# Substitutions in a minibinder against a bacterial exonuclease

Target, a bacterial exonuclease: MEEIYVSTDVETDGPIPGPHSMLSFGSAAFTAGGKVLGTFEANLRTLSGAYGHPETMAWWRTQPHAWDACREGTREPADVLPEYVTWVKGLPGKPVFVAYPAGFDFLFMYWYLIRFAGESPFSFSALDMKTLAMVALGCDYRNATKSNMPRGWFSDRPHTHRALDDALGQGELFCNMLAAARKRQ

Starting binder: SNLSDKAKELLELKAKKHVDDIRKDGGFSFPAFYEALEDAIDLMRENGVHDFTKEDAFNYFIKKFAEFQNQ

Predicted complex (target, then binder):
Amino acid sequence: MEEIYVSTDVETDGPIPGPHSMLSFGSAAFTAGGKVLGTFEANLRTLSGAYGHPETMAWWRTQPHAWDACREGTREPADVLPEYVTWVKGLPGKPVFVAYPAGFDFLFMYWYLIRFAGESPFSFSALDMKTLAMVALGCDYRNATKSNMPRGWFSDRPHTHRALDDALGQGELFCNMLAAARKRQ
Amino acid sequence: SNLSDKAKELLELKAKKHVDDIRKDGGFSFPAFYEALEDAIDLMRENGVHDFTKEDAFNYFIKKFAEFQNQ
Repeated sequence: MEEIYVSTDVETDGPIPGPHSMLSFGSAAFTAGGKVLGTFEANLRTLSGAYGHPETMAWWRTQPHAWDACREGTREPADVLPEYVTWVKGLPGKPVFVAYPAGFDFLFMYWYLIRFAGESPFSFSALDMKTLAMVALGCDYRNATKSNMPRGWFSDRPHTHRALDDALGQGELFCNMLAAARKRQ
Repeated sequence: SNLSDKAKELLELKAKKHVDDIRKDGGFSFPAFYEALEDAIDLMRENGVHDFTKEDAFNYFIKKFAEFQNQ
């Protein structure tokens, strides 16, 4: 079964799912060759009894347009996450969660998947793009930054404050990085 | 807050770099912002600046980030 890379970006109001909420997320599904198979995005209502972390909210106050965008048309996580699981399971291959770096995004997504859908279609693991970059660039993990990557790996996609647009750009970067890494084999 | 002049210089340098990175590569998030702050703190320590609180560094960094972003 072919792998389908689900490039995902999340926006939160703090570092810990439960006390804090995932405000928005976007996923774009890619073949290794860079074909977009589909997208999913949602803005989410905050968790009951949760709050925004003071430092994260201070940052959001410097980003009024991005804040407005992530609060538009919010939906209940209990409605969205089962729809997302259905969408991921409908992909024509084995889904792989992908992000740069993956730890933070998967922390929130996994918690929400279990809490609101009762399962993760990615199981327990995610592919960390920063780790792939570390190997592809031949540098330490900390130095596997976007500024150290070849410009040819990046698209000219205009960036908005929507998580989906970031997930699309991230997926394009992933596919170019993966192709570069495979040529070295 | 009672940040030294050297601390302010290094925090400002990294806040400006973060704004430049956003303008170049698009897409930004609080984790990326916080990572830039941590890079600034590491640079401060490498330059012998140790007498500060993380709260003071955060407050100065976000102030300069916001100022530079509006330029």

All structures and outcomes here came from computation, not from measurement.

## 1. Phe33→Trp and Phe58→His

With Phe33→Trp in helix 2 and Phe58→His in helix 3, the variant was a far poorer predicted binder than the start, which remained the running best. Trp33 lay against target Trp59, as Phe33 had. His58 hydrogen-bonded to target Glu55 but lost the phenylalanine's packing against target Ala58. The binder also shifted, separating its Ile62 from target Trp59. Either substitution could have disturbed the fit.

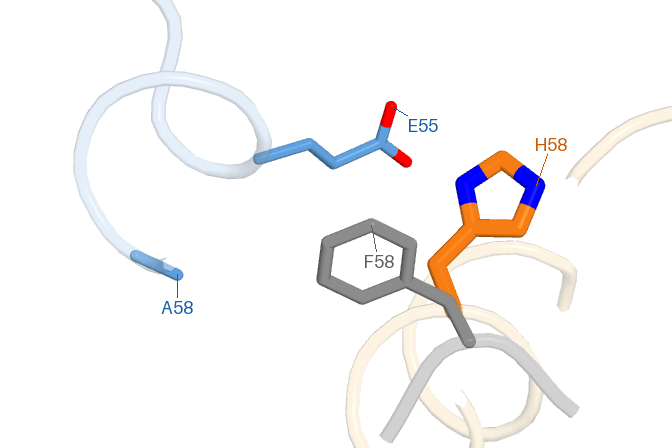
Phe58→His beside target Glu55 and Ala58, with the old side chain gray, the new one orange and target residues blue. Throughout, dashed lines are the polar contacts of just the one model drawn; the text follows the consensus of the predictions, so the two can differ.

## 2. Asp42→Leu and Ile62→His

Asp42→Leu in helix 2 and Ile62→His in helix 3 brought a large predicted loss. Asp42 had formed a salt bridge with target Arg142, and Ile62 had rested against target Ala58, Trp59 and Thr62. The variant could not be placed reliably. Polar histidine may have suited that largely nonpolar patch poorly, though the lost charge could also have mattered.

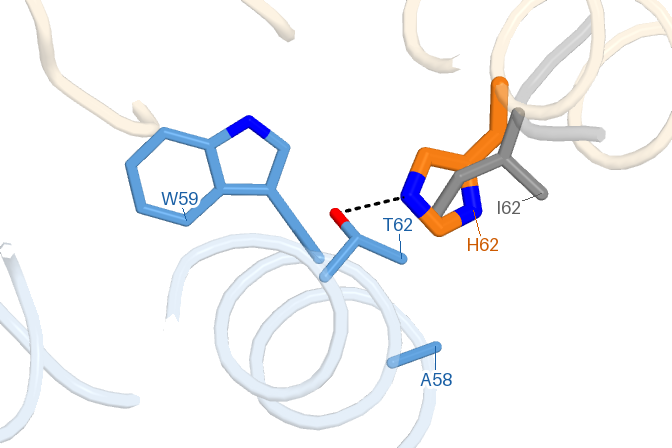
Ile62→His with target Ala58, Trp59 and Thr62.

## 3. Ile62→Tyr and Phe65→Thr

Two helix 3 substitutions, Ile62→Tyr and Phe65→Thr, were expected to hurt badly. Ile62 had packed against the target patch around Trp59, which Phe65 only grazed. No dependable complex emerged, but tyrosine may have been too bulky for the isoleucine's place, and threonine tends to weaken helices.

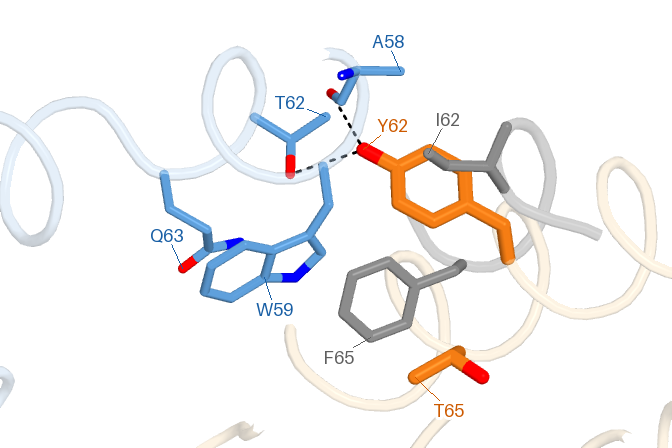
Ile62→Tyr and Phe65→Thr with target Ala58, Trp59, Thr62 and Gln63.

## 4. Gly27→Asp and Phe65→Tyr

Gly27→Asp, in the loop after helix 1, and Phe65→Tyr gave a better predicted binder, which became the running best. Where glycine had no steady contact, Asp27 formed a salt bridge with target Lys146. Tyr65 packed against target Trp59 and hydrogen-bonded to both it and Gln63. The added hydroxyl plausibly gave a loosely placed ring polar partners, although this variant could not divide the credit between the substitutions.

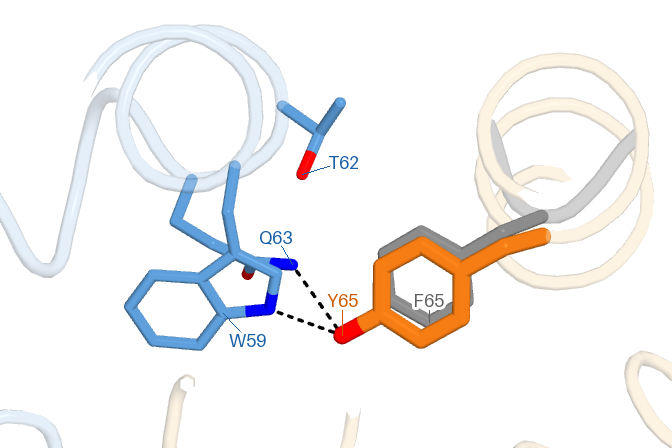
Phe65→Tyr with target Trp59, Thr62 and Gln63.

## 5. Phe58→Tyr

Phe58→Tyr alone was predicted to impair binding severely. Tyr58 stayed against target Glu55 and hydrogen-bonded to its backbone, but no longer packed against target Ala58. Farther away, binder Asp25 lost its salt bridge with target Arg151 and met Lys146. Like histidine earlier, tyrosine traded packing for a hydrogen bond, suggesting that this site preferred a wholly nonpolar ring.

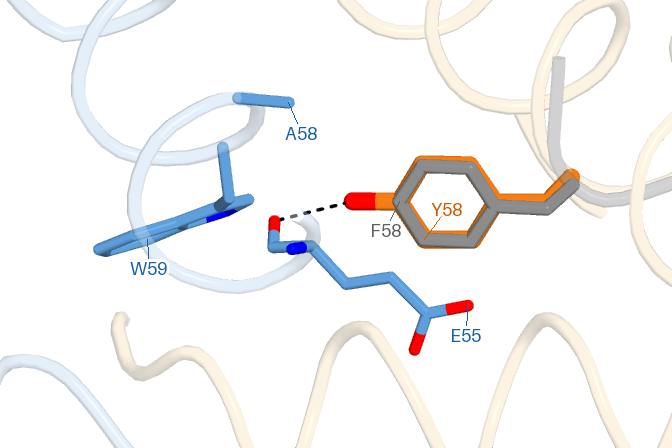
Phe58→Tyr with target Glu55, Ala58 and Trp59.

## 6. Phe30→His and Gln69→Tyr

By the model, Phe30→His in helix 2 with Gln69→Tyr in helix 3 made binding far less likely. Phe30 had spanned target Glu55, Thr56 and Trp59, whereas the smaller, more polar His30 reached only the latter two. Tyr69 leaned on target Gln63 without the glutamine's hydrogen bond. Either loss could have contributed.

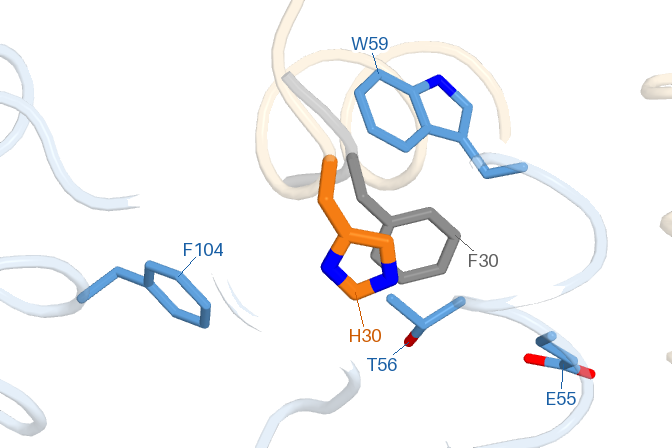
Phe30→His with target Glu55, Thr56, Trp59 and Phe104.

## 7. Ile62→Val and Tyr65→Phe

Combining Ile62→Val with the reversion Tyr65→Phe produced a poorer predicted binder. Valine, one carbon smaller, only brushed target Ala58, Trp59 and Thr62. Phe65 lost the hydrogen bonds to target Trp59 and Gln63, along with close packing. Both conservative substitutions apparently loosened helix 3's hold on the same patch.

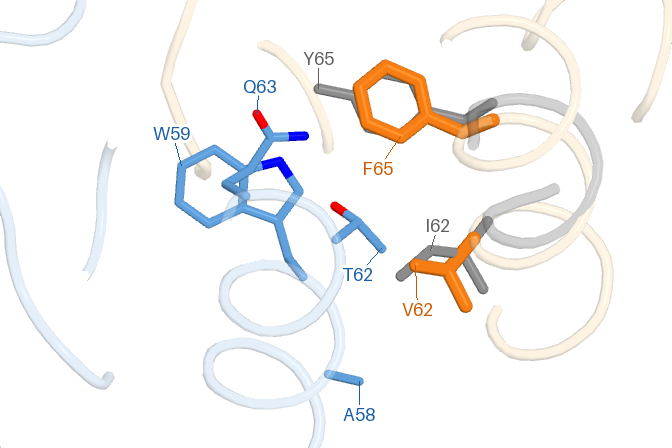
Ile62→Val and Tyr65→Phe with target Ala58, Trp59, Thr62 and Gln63.

## 8. Asp25→Gly and Phe30→Ser

Asp25→Gly in helix 1 and Phe30→Ser led to a large predicted loss. In the running best, Asp25 paired with target Arg151 and lay against Phe154, while Phe30 covered target Glu55, Thr56 and Trp59. The variant's placement was uncertain. Serine was probably too small to replace the ring, and glycine may have destabilized the helix as well as removing a charge.

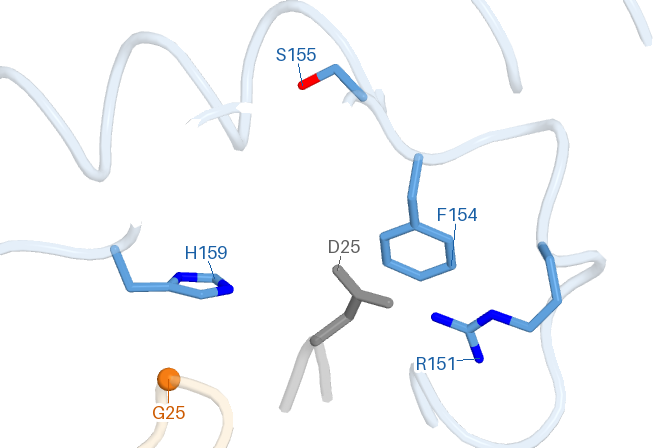
Asp25→Gly, with the variant laid onto the earlier design's pose, beside target Arg151, Phe154, Ser155 and His159.

## 9. Asp39→Gln and Ile62→Gln

The variant carrying Asp39→Gln in helix 2 and Ile62→Gln was far less likely to bind, by the model. Asp39 had formed a salt bridge with target Arg142, which neutral glutamine cannot do. No trustworthy arrangement was found, as in the variants with histidine or tyrosine at binder position 62. That pattern suggested a need for aliphatic packing there, although each case included a second substitution.

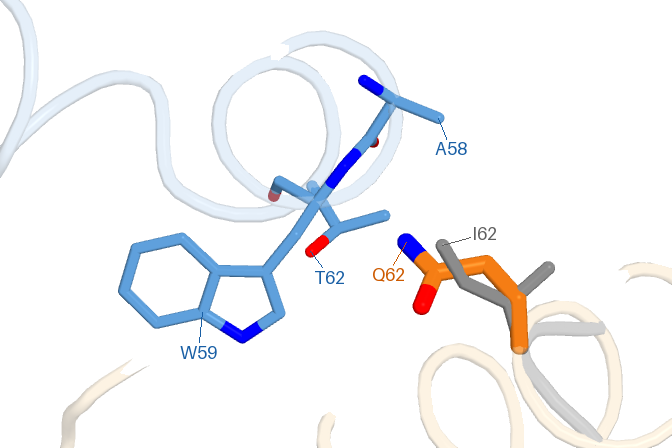
Ile62→Gln with target Ala58, Trp59 and Thr62.

## 10. Phe33→Tyr and Glu35→Asp

In helix 2, Phe33→Tyr and Glu35→Asp were together expected to hurt greatly. Phe33 had rested on target Trp59, and Glu35 had paired with target Lys130. The new contacts could not be established. A hydroxyl may have been unwelcome beside the tryptophan at this spot, or the shorter aspartate may have fallen short of the lysine.

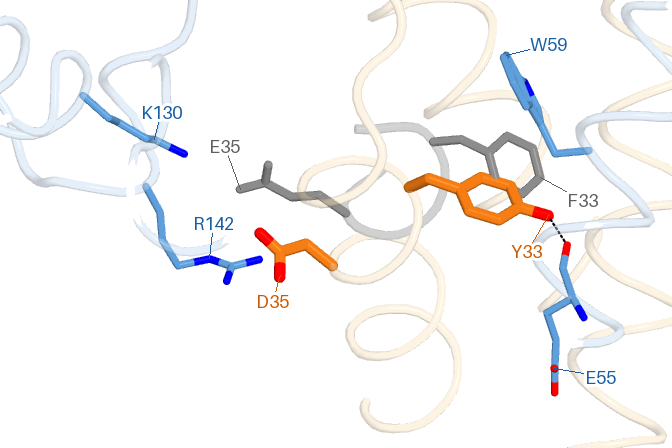
Phe33→Tyr and Glu35→Asp with target Glu55, Trp59, Lys130 and Arg142.

## 11. Asp25→Tyr

Asp25→Tyr alone was predicted to improve binding and joined the running best. Tyr25 gave up the salt bridge with target Arg151, kept contact with Phe154, and added packing against Lys146 and Ser147. A broad ring covering this target surface was apparently worth more than the ion pair, perhaps because charged groups pay heavily for shedding water.

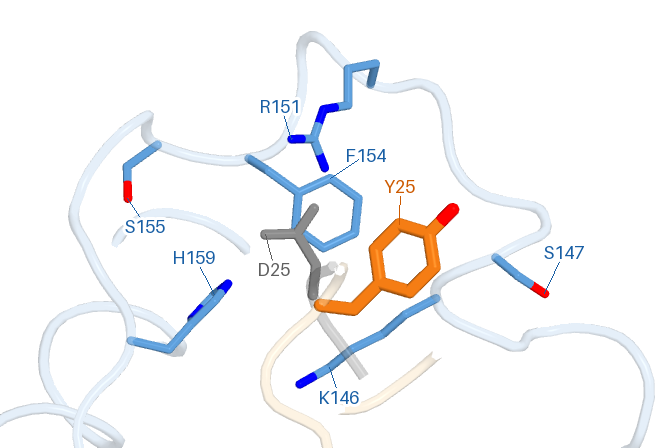
Asp25→Tyr with target Lys146, Ser147, Arg151, Phe154, Ser155 and His159.

## 12. Asp27→Gly and Phe28→Asn

The loop substitutions Asp27→Gly and Phe28→Asn yielded a predicted gain, and both were carried forward. Restoring glycine removed the salt bridge with target Lys146. Phe28 had packed against target Trp59, Gln63 and His161, whereas Asn28 hydrogen-bonded to Gln63. The contacts alone did not explain the gain. Glycine and asparagine tolerate unusual backbone angles, so the loop may have been less strained.

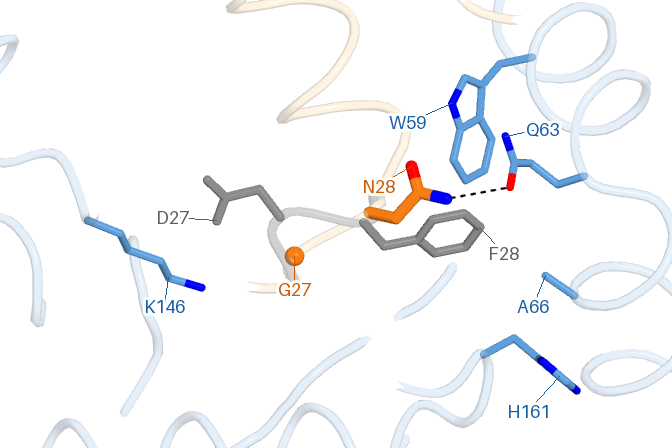
Asp27→Gly and Phe28→Asn with target Trp59, Gln63, Ala66, Lys146 and His161.

## 13. Tyr25→Glu and Phe30→Gln

Tyr25→Glu with Phe30→Gln made a far poorer predicted binder. Glu25 formed a salt bridge with target Arg151 and a hydrogen bond to the backbone of Ser147, but left Phe154. Gln30 stayed against target Thr56 and Trp59 while losing Glu55. The new polar contacts seemingly could not compensate for removing both aromatic rings.

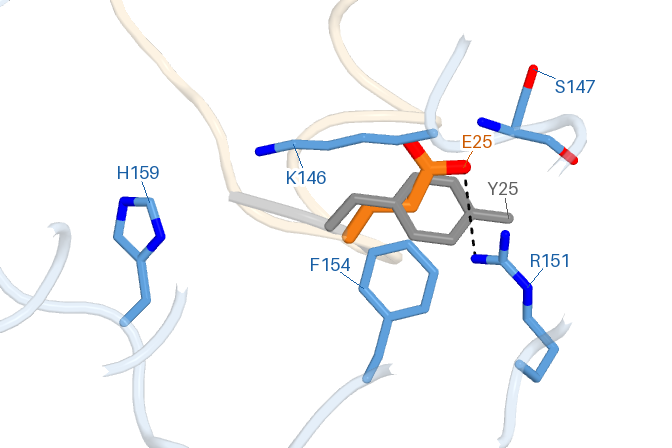
Tyr25→Glu with target Lys146, Ser147, Arg151, Phe154 and His159.

## 14. Asn28→Gln

Asn28→Gln left predicted binding essentially unchanged, so the running best retained asparagine. The longer amide kept the hydrogen bond to target Gln63 and added packing against Trp59. Together with the earlier removal of binder Phe28, this suggested that reaching the tryptophan from this loop position offered little.

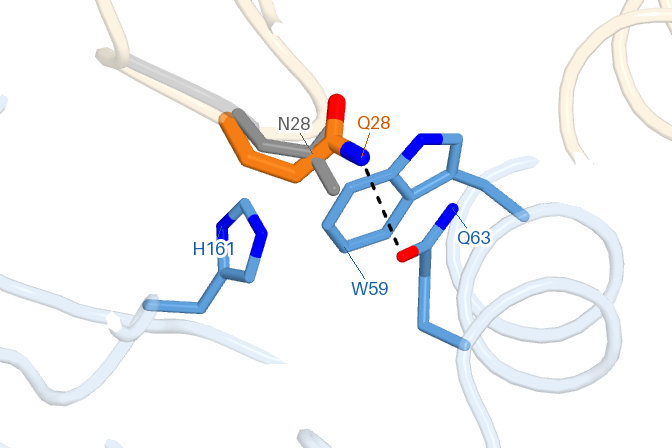
Asn28→Gln with target Trp59, Gln63 and His161.

## 15. Ile22→Lys and Phe30→Ile

Ile22→Lys in helix 1 and Phe30→Ile were predicted to impair binding. Binder position 22 only skimmed the target near His159, before and after. Ile30 packed against target Thr56 and Trp59 but missed Glu55, as histidine and glutamine had. Hydrophobicity alone therefore seemed insufficient at position 30, though the lysine may have carried its own cost.

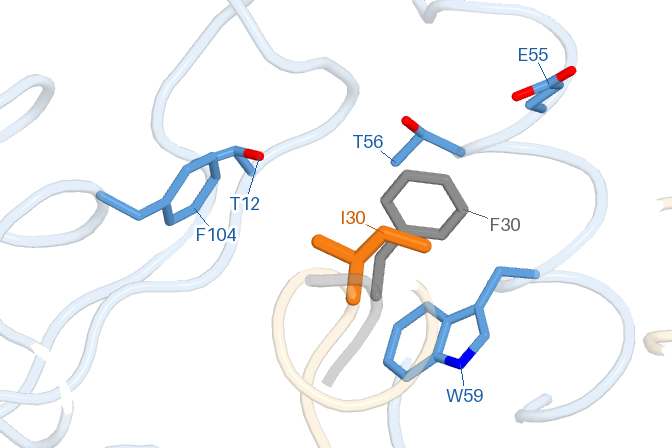
Phe30→Ile with target Thr12, Glu55, Thr56, Trp59 and Phe104.

## The final design

Variant 12 was the best overall and a far better predicted binder than the start. It carried Asp25→Tyr, Phe28→Asn and Phe65→Tyr, and its interface was modelled with confidence.

Final binder: SNLSDKAKELLELKAKKHVDDIRKYGGNSFPAFYEALEDAIDLMRENGVHDFTKEDAFNYFIKKYAEFQNQ

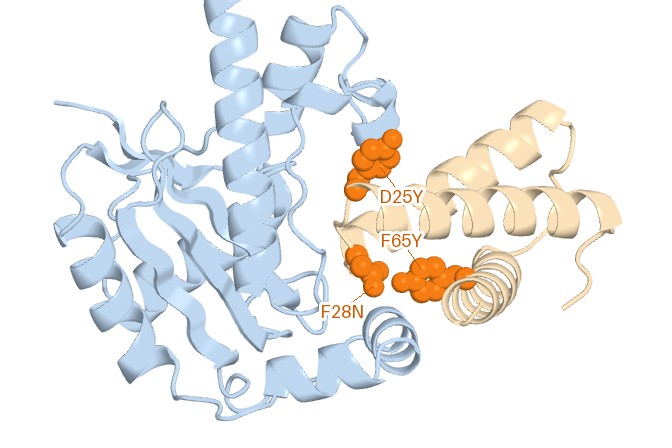
The final complex, with the target pale blue, the binder pale orange and side chains differing from the start as orange spheres.

## What this target wants from a binder

The predictions favored closely fitted nonpolar side chains around target Trp59 and its helix: phenylalanine at binder positions 30, 33 and 58, and isoleucine at 62. The evidence was cleanest at 58, since the others were changed only in pairs.

Around that core, they favored binder Tyr65 hydrogen-bonding to target Trp59 and Gln63, amides at binder positions 28 and 69 facing the same glutamine, and binder Tyr25 across target Lys146, Ser147 and Phe154. The final design also kept binder Pro31 against target Phe104 and binder Glu35 paired with target Lys130, though neither was tested alone. Salt bridges from binder positions 25 and 27 appeared dispensable.

The predictions disfavored variants that shrank, enlarged or added polarity to the core side chains, even when a new hydrogen bond came in exchange for lost packing.